Scientist: The target is the HigA family addiction module antitoxin from Mycobacteriaceae: MSSQPTHPGTVLVTEFMPRWGLSQNSLARALGVSPRRINLLVQGRRAVTAETALLLAQFFGTTAQMWVDLQSRFDLAVALQEPAMQARLDAIVPLELRGPPT

The starting nanobody, numbered sequentially like the target, is: QVQLQESGGGLVQPGGSLRLSCAASGSIDDFLAVGWYRQVPGKERELVATILLRNRKVFADSARGRFTISRGNAKNTVYLQMNNLKPEDTAVYYCWSLGSGPDSGGTWGQGTQVTVSS

Predicted complex (target, then binder):
Amino acid sequence: MSSQPTHPGTVLVTEFMPRWGLSQNSLARALGVSPRRINLLVQGRRAVTAETALLLAQFFGTTAQMWVDLQSRFDLAVALQEPAMQARLDAIVPLELRGPPT
Amino acid sequence: QVQLQESGGGLVQPGGSLRLSCAASGSIDDFLAVGWYRQVPGKERELVATILLRNRKVFADSARGRFTISRGNAKNTVYLQMNNLKPEDTAVYYCWSLGSGPDSGGTWGQGTQVTVSS
């Protein structure tokens, strides 16, 4: 199936929102954020910031670190999948392989 | 708010297959999520498989490789094909959906029993 990394919004919509029958508006109200922020988050079109991670953690009883970790893993995986990124990495000579500065 | 009705559950021997259907009272073509959860008595419902926008599919580890999830030709049906069933798959299976409307709450079906026993 998909080998794509899991966006934190996917975890929110598949693992957390079902337990409580939440709508996007009711979740936004509970967190004190705009409904647009929730809509973009559940679609995977907006990152979980530290602020949002703290709000989600407080509301759902998780750690904020869990949400930040999910976002960090997603961001890294997406960046590594970009073809241009591999070329850029290949162009960087690791410090241990460089000769002394001239 | 759509209403969901599951069907296709039953008794099957280990290694067998079942196909569960979830029929919605309206179109689910643009829903944020439509998928399957299961519950063993005394435990919380757990994700089995879900279809998200743009036909992205998410599977629990226990389902990956054995189960598939698909939309029917009609815009109101989702199927869960379960192969190589094991006794651990015995549970009540529920369909769940989240519409795209901002005030739409998540909706659960009534559940269908799947029993895997020799």
């Amino acid at each position: 199936m998909s080998s794509q990394p899991t966006h934190p919004g996917t975890v929110l919509v598949t693992e957390f929102m079902p337990r409580w029958g939440l709508s996007q508006n009711s979740l936004a109200r509970a967190l004190g954020v705009s409904p647009r922020r929730i809509n973009l988050l559940v679609q995977g079109r907006r990152a979980v910031t530290a602020e949002t991670a703290l709000l989600l953690a407080q509301f759902f009883g998780t750690t904020a670190q869990m949400w930040v970790d999910l976002q960090s893993r997603f961001d890294l995986a997406v960046a590594l999948q970009e073809p241009a990124m591999q070329a850029r990495l290949d162009a960087i000579v690791p410090l241990e392989l460089r000769g002394p500065p001239t | 708010q759509v209403q969901l009705q599951e069907s296709g559950g039953g008794l099957v021997q280990p290694g067998g297959s079942l196909r569960l259907s979830c029929a919605a009272s309206g179109s689910i073509d643009d829903f944020l999520a439509v998928g399957w959860y299961r519950q063993v008595p005394g435990k919380e419902r757990e994700l089995v498989a879900t279809i998200l926008l743009r036909n992205r599919k998410v599977f629990a580890d226990s389902a990956r490789g054995r189960f598939t999830i698909s939309r029917g030709n009609a815009k109101n049906t989702v199927y869960l094909q379960m192969n190589n069933l094991k006794p651990e798959d015995t549970a009540v299976y529920y369909c769940w959906s989240l519409g795209s409307g901002p005030d739409s709450g998540g909706t659960w079906g009534q559940g269908t029993q799947v029993t895997v026993s020799s």

All structures and binding outcomes here are predictions, not measurements.

If you tried F59M+G106L in the binder, what would you anticipate for binding?

Colleague: A steep predicted decline, with no reliable docking. Binder Phe59 in CDR2 only grazes target Met1, and Gly106 in CDR3 brushes target Gly21 and Leu22. Leucine may crowd that approach, though either replacement could be responsible.

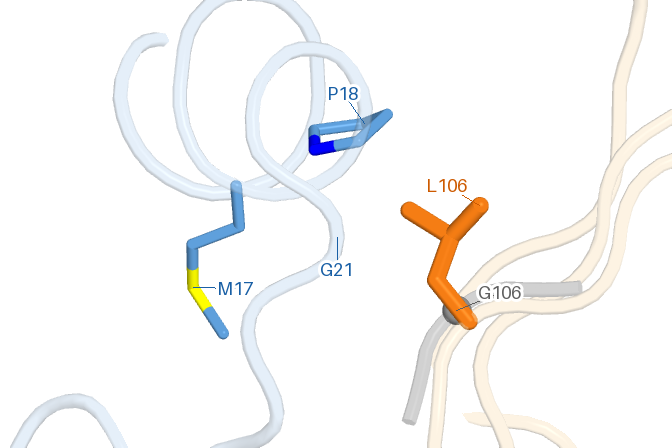
G106L, with the old residue gray, the new one orange, and target Met17, Pro18 and Gly21 blue. Throughout, dashed lines are the polar contacts of just the one model drawn; some don't hold up in repeat predictions, and the text doesn't count them.

Scientist: Does D103T+G105Y weaken predicted binding?

Colleague: Yes, it looks weaker. In CDR3, Asp103 hydrogen-bonds to and rests against target Asn25, which threonine hardly reaches. The new Tyr105 leans on target Ser23, apparently without compensating.

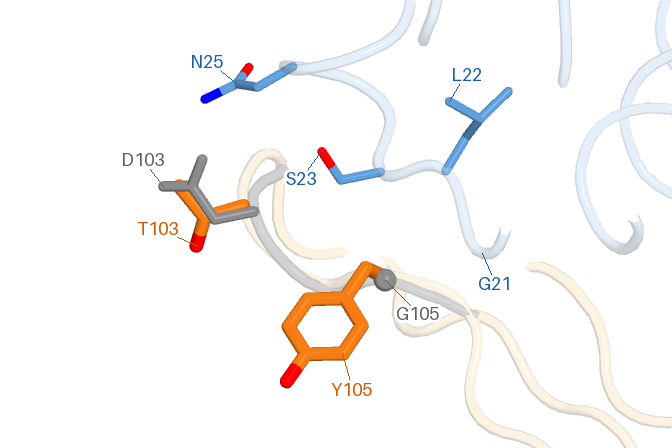
D103T+G105Y beside target Gly21, Leu22, Ser23 and Asn25.

Scientist: Would L52A+K57H make the binder better?

Colleague: Probably not; it looks far worse, with no settled placement. In CDR2, Leu52 covers target Thr10, while Lys57 has no lasting contact. Alanine may be too short to preserve that packing.

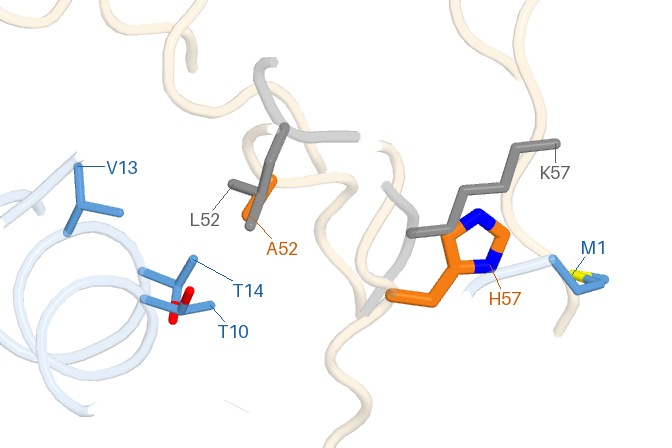
L52A+K57H with target Met1, Thr10, Val13 and Thr14.

Scientist: What would you expect from K57L+G105N?

Colleague: A large drop in predicted binding. Binder Lys57 has no regular partner, and Gly105 skims the target's Gly21–Ser23 loop. Such light contacts don't explain why the variant lacks a convincing fit.

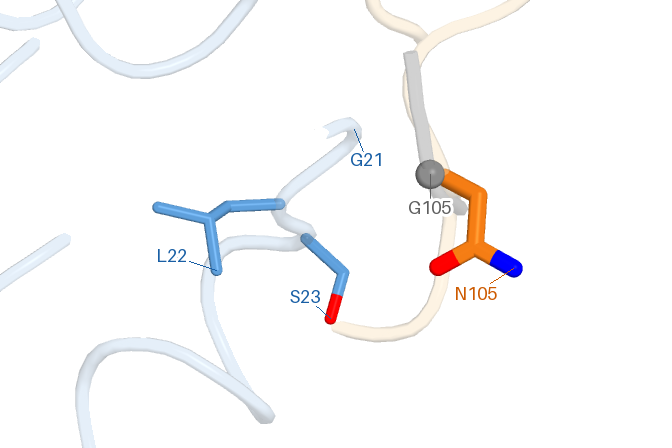
G105N beside target Gly21, Leu22 and Ser23.

Scientist: Does W96Q+L98F make this a weaker binder?

Colleague: Yes, much weaker in the prediction, and its position becomes uncertain. In CDR3, Trp96 lies against target Pro18, and Leu98 grazes target Val13, Met17 and Leu22. Glutamine removes an aromatic face suited to proline, while phenylalanine may crowd the neighboring hydrophobic patch.

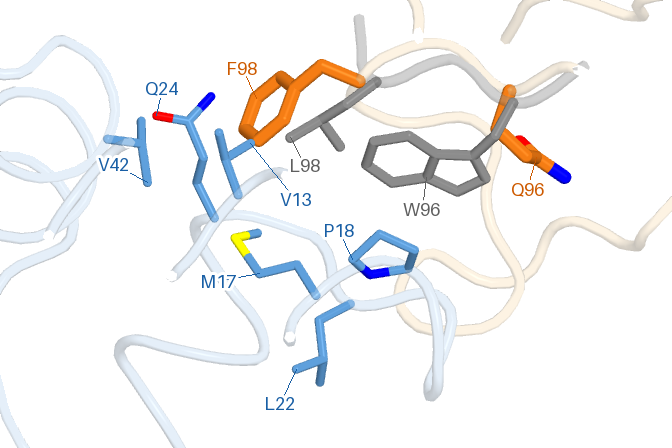
W96Q+L98F overlaid on the template's pose, with target Val13, Met17, Pro18 and Leu22.

Scientist: Would L52K+D103L improve the binder?

Colleague: Probably not; it looks far worse and finds no clear seat. Lysine brings charge where binder Leu52 meets target Thr10, and leucine cannot reproduce Asp103's hydrogen bond to target Asn25. Either could hurt.

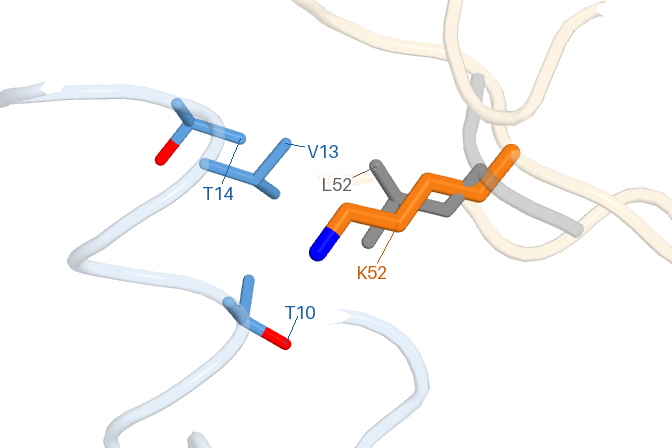
L52K overlaid on the template's pose, with target Thr10, Val13 and Thr14.

Scientist: What outcome would you anticipate for V58I+S104K?

Colleague: A sharp computed decline, without a dependable complex. Binder Val58 in CDR2 just brushes target Thr10, as Ser104 in CDR3 does target Ser23 and Gln24. Both replacements add bulk, but the contacts reveal no cause.

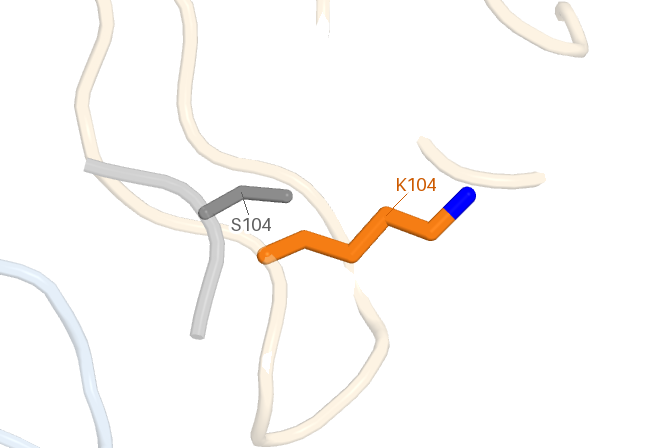
S104K, with no target residue near enough to draw.

Scientist: Does F31A+G105Q weaken binding?

Colleague: No, it is predicted to strengthen it, and this variant replaces the starting design as the template. Binder position 31 in CDR1 has no steady contact either way, and Gln105 skims target Gly21–Ser23 as glycine does. However, binder Gly106 gains a backbone-to-backbone hydrogen bond with target Leu22. Better seating of CDR3 may outweigh framework Leu47's lost packing against target Glu15.

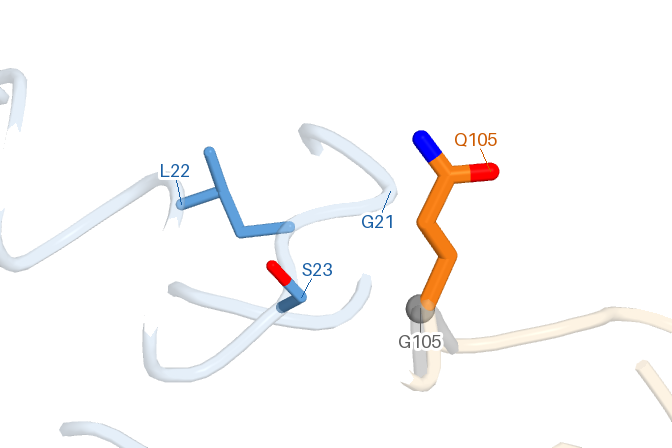
G105Q beside target Gly21, Leu22 and Ser23.

Scientist: Would R56L+S104A make the binder better?

Colleague: Probably not; it looks far worse, with no trustworthy arrangement. In this template, Arg56 in CDR2 hydrogen-bonds to target Thr10, which leucine's side chain cannot do. Binder Ser104 only grazes target Leu22–Gln24, so the arginine seems the likelier loss.

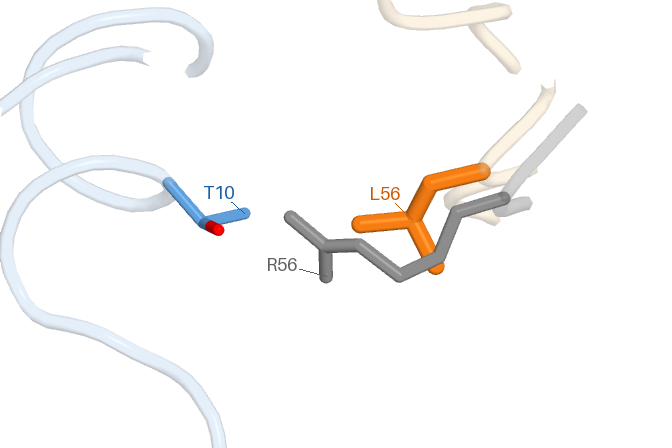
R56L beside target Thr10.

Scientist: If you tried L32E+R56I, what would you expect?

Colleague: A large predicted decline, leaving the docking unresolved. Leu32 in CDR1 nestles against target Gln24 and Val42, where burying glutamate's charge could be costly. Isoleucine also gives up binder Arg56's hydrogen bond to target Thr10.

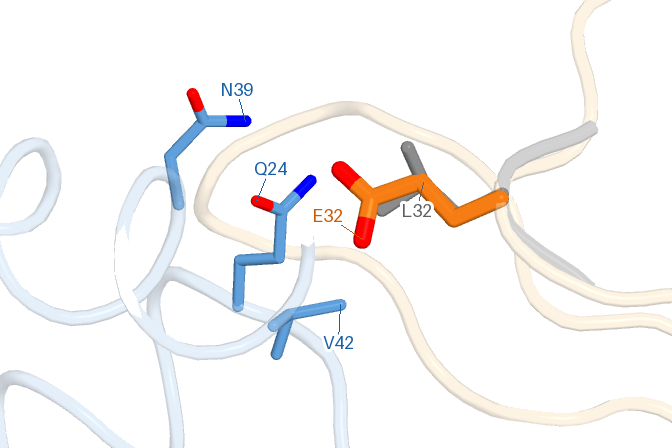
L32E overlaid on the template's pose, with target Gln24, Asn39 and Val42.

Scientist: Does K57L+G106A make this a weaker binder?

Colleague: No, a stronger one by prediction, and it becomes the template. Binder position 57 still has no steady partner. Ala106 trades glycine's backbone bond with target Leu22 for packing against target Pro18, whose ring plausibly suits a small methyl group.

The framework contacts shift too. Tyr37 moves its packing from target Thr14 and Pro18 to Arg19, Arg45 gains a backbone hydrogen bond to that arginine, and Leu47 regains target Glu15. Binder Trp108 loses its hydrogen bond to target Pro18. Since K57L is tolerated here, G105N becomes the likelier cause of their earlier joint decline.

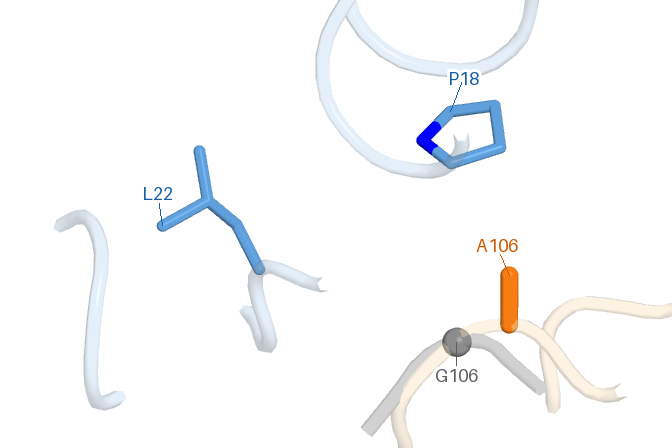
G106A beside target Pro18 and Leu22.

Scientist: Would P102T+S104V improve on that?

Colleague: Probably not; it looks far worse and lacks a convincing placement. The backbone of Pro102 in CDR3 hydrogen-bonds with the target backbone at Gln24 and Asn25, and proline's rigidity may hold that geometry. Branched valine could also disturb the loop where binder Ser104 skims target Leu22–Gln24.

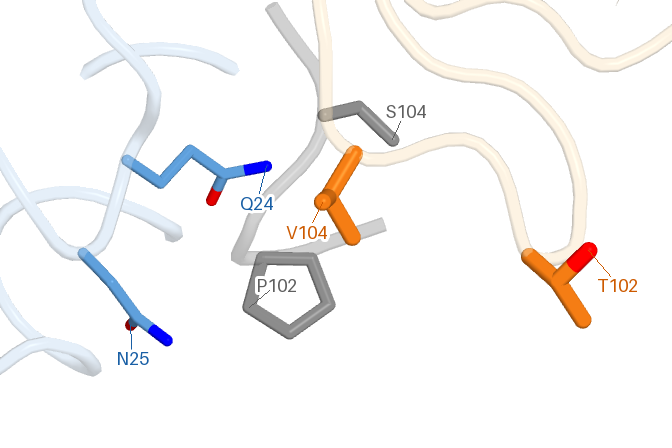
P102T+S104V overlaid on the template's pose, with target Gln24 and Asn25.

Scientist: What would you anticipate from L32E+T50N?

Colleague: A steep fall in modelled binding, with no reliable fit. Binder Leu32 rests on target Val42, and Thr50 in CDR2 on target Thr14. Both replacements make these contacts more polar. Glutamate again looks suspect, although neither variant isolates it.

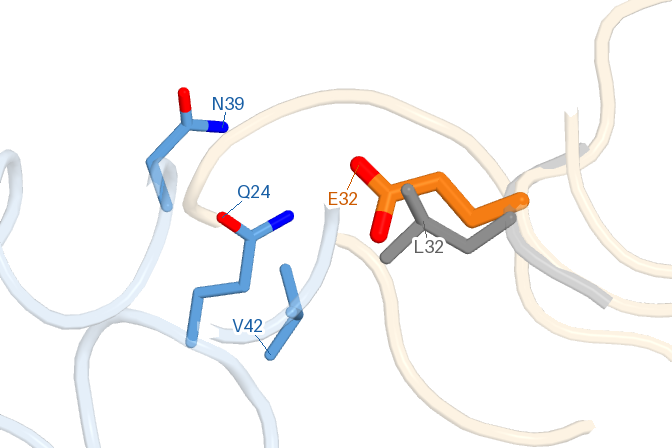
L32E superimposed on the template's pose, near target Gln24, Asn39 and Val42.

Scientist: Does R54F+G101R weaken predicted binding?

Colleague: Yes, greatly. Arg54 in CDR2 hydrogen-bonds to the backbone of target Gln43, whereas phenylalanine keeps no lasting contact. In CDR3, Arg101 only grazes target Gln24, as glycine does, and nearby Asp103 loses its hydrogen bond to target Asn25. Losing these polar anchors plausibly explains the decline.

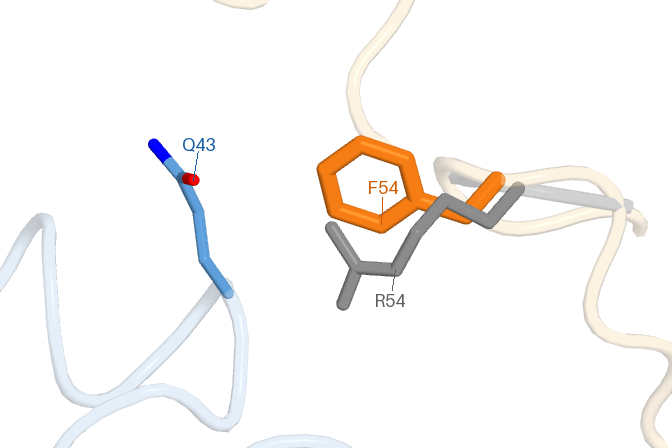
R54F beside target Gln43.

Scientist: Would W96Y+Q105T make the binder better?

Colleague: Probably, yes; predicted binding improves, and this becomes the template. Binder Tyr96 keeps an aromatic ring on target Pro18 while giving up tryptophan's packing on target Thr14. Binder Gln105 by now rests on target Gly21, and threonine extends that contact across Leu22 and Ser23. Binder Leu98 also settles against target Val13. The smaller side chains may let CDR3 fit more closely, though neither earns the credit alone.

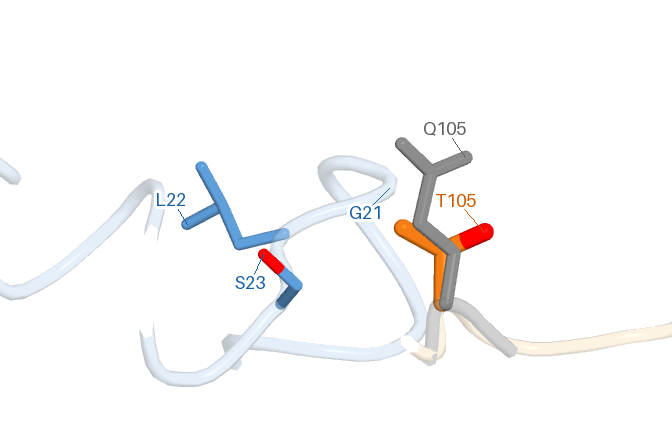
Q105T beside target Gly21, Leu22 and Ser23.

Scientist: If you tried S104A+T105V, what would you expect?

Colleague: Essentially no predicted change, so the template stays. Like serine, binder Ala104 merely brushes target Leu22–Gln24. Valine covers target Gly21–Ser23 as the similarly shaped threonine does, suggesting that shape matters more there than the hydroxyl.

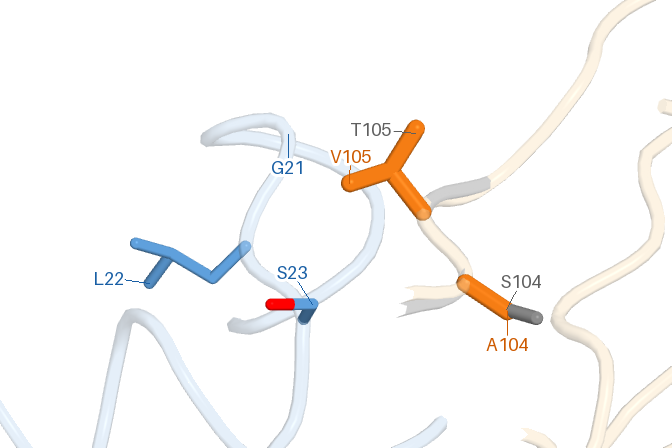
S104A+T105V beside target Gly21, Leu22 and Ser23.

Scientist: Does R56N+S104A make this a weaker binder?

Colleague: No, computed binding is about unchanged, and neither replacement is kept. Binder Arg56 now only grazes target Gln4, as does asparagine, so there is no hydrogen bond to lose. Binder Ala104 again keeps serine's light contacts, which points toward R56L in the earlier decline, albeit on a different template.

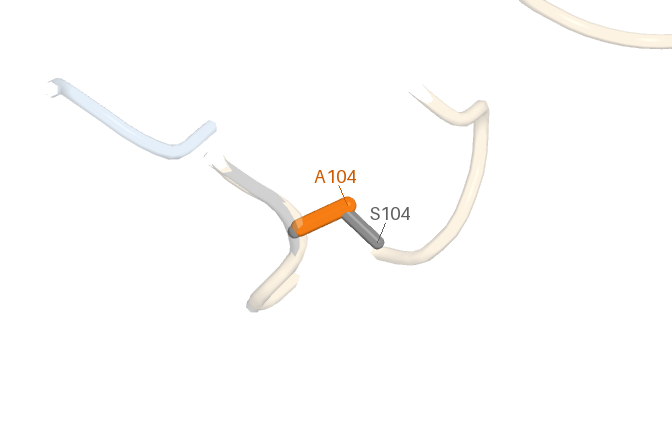
S104A, with no target residue near enough to draw.

Scientist: Which design is best overall?

Colleague: The one carrying F31A+K57L+W96Y+G105T+G106A. It has a confidently modelled interface and is predicted to bind far better than the start: QVQLQESGGGLVQPGGSLRLSCAASGSIDDALAVGWYRQVPGKERELVATILLRNRLVFADSARGRFTISRGNAKNTVYLQMNNLKPEDTAVYYCYSLGSGPDSTATWGQGTQVTVSS

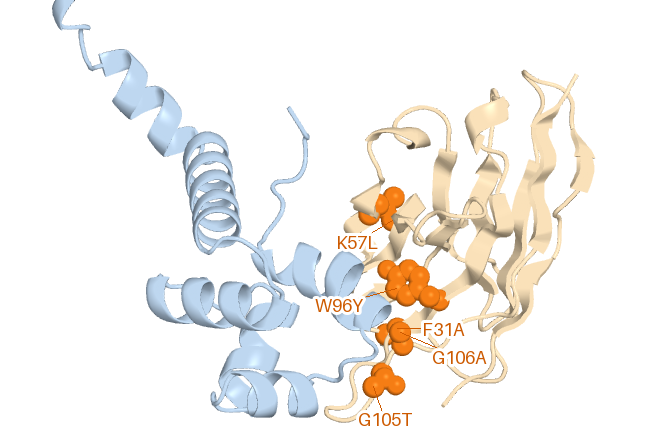
The final complex, with the target pale blue, the binder pale orange and side chains that differ from the start as orange spheres.

Scientist: What does this target want from a binder?

Colleague: The predictions favor close packing around target Pro18, supplied by aromatic binder residues at 96 and 108 and a small alanine at 106. Binder Leu98 covers target Val13 and Met17, while threonine or valine at 105 fits the target's Gly21–Ser23 loop. Uncharged packing also seems preferred from binder Leu32 on target Gln24 and Val42, Leu52 on target Thr10, and Leu47 and Thr50 on target Thr14.

They also favor keeping the polar anchors. Binder Ser100, Pro102 and Asp103 hold target Gln24 and Asn25, and Arg54 reaches the backbone of target Gln43. In the framework, Tyr37 hydrogen-bonds to the backbone of target Thr14, and Glu44 forms a salt bridge with target Arg19, though no variant probes either.

Because the replacements come in pairs, the cautions are tentative. The predictions argue against charge at binder positions 32 and 52, bulk at 104 and 106, and giving up the aromatic ring at 96, the proline at 102 or the hydrogen-bonding side chains at 54 and 103.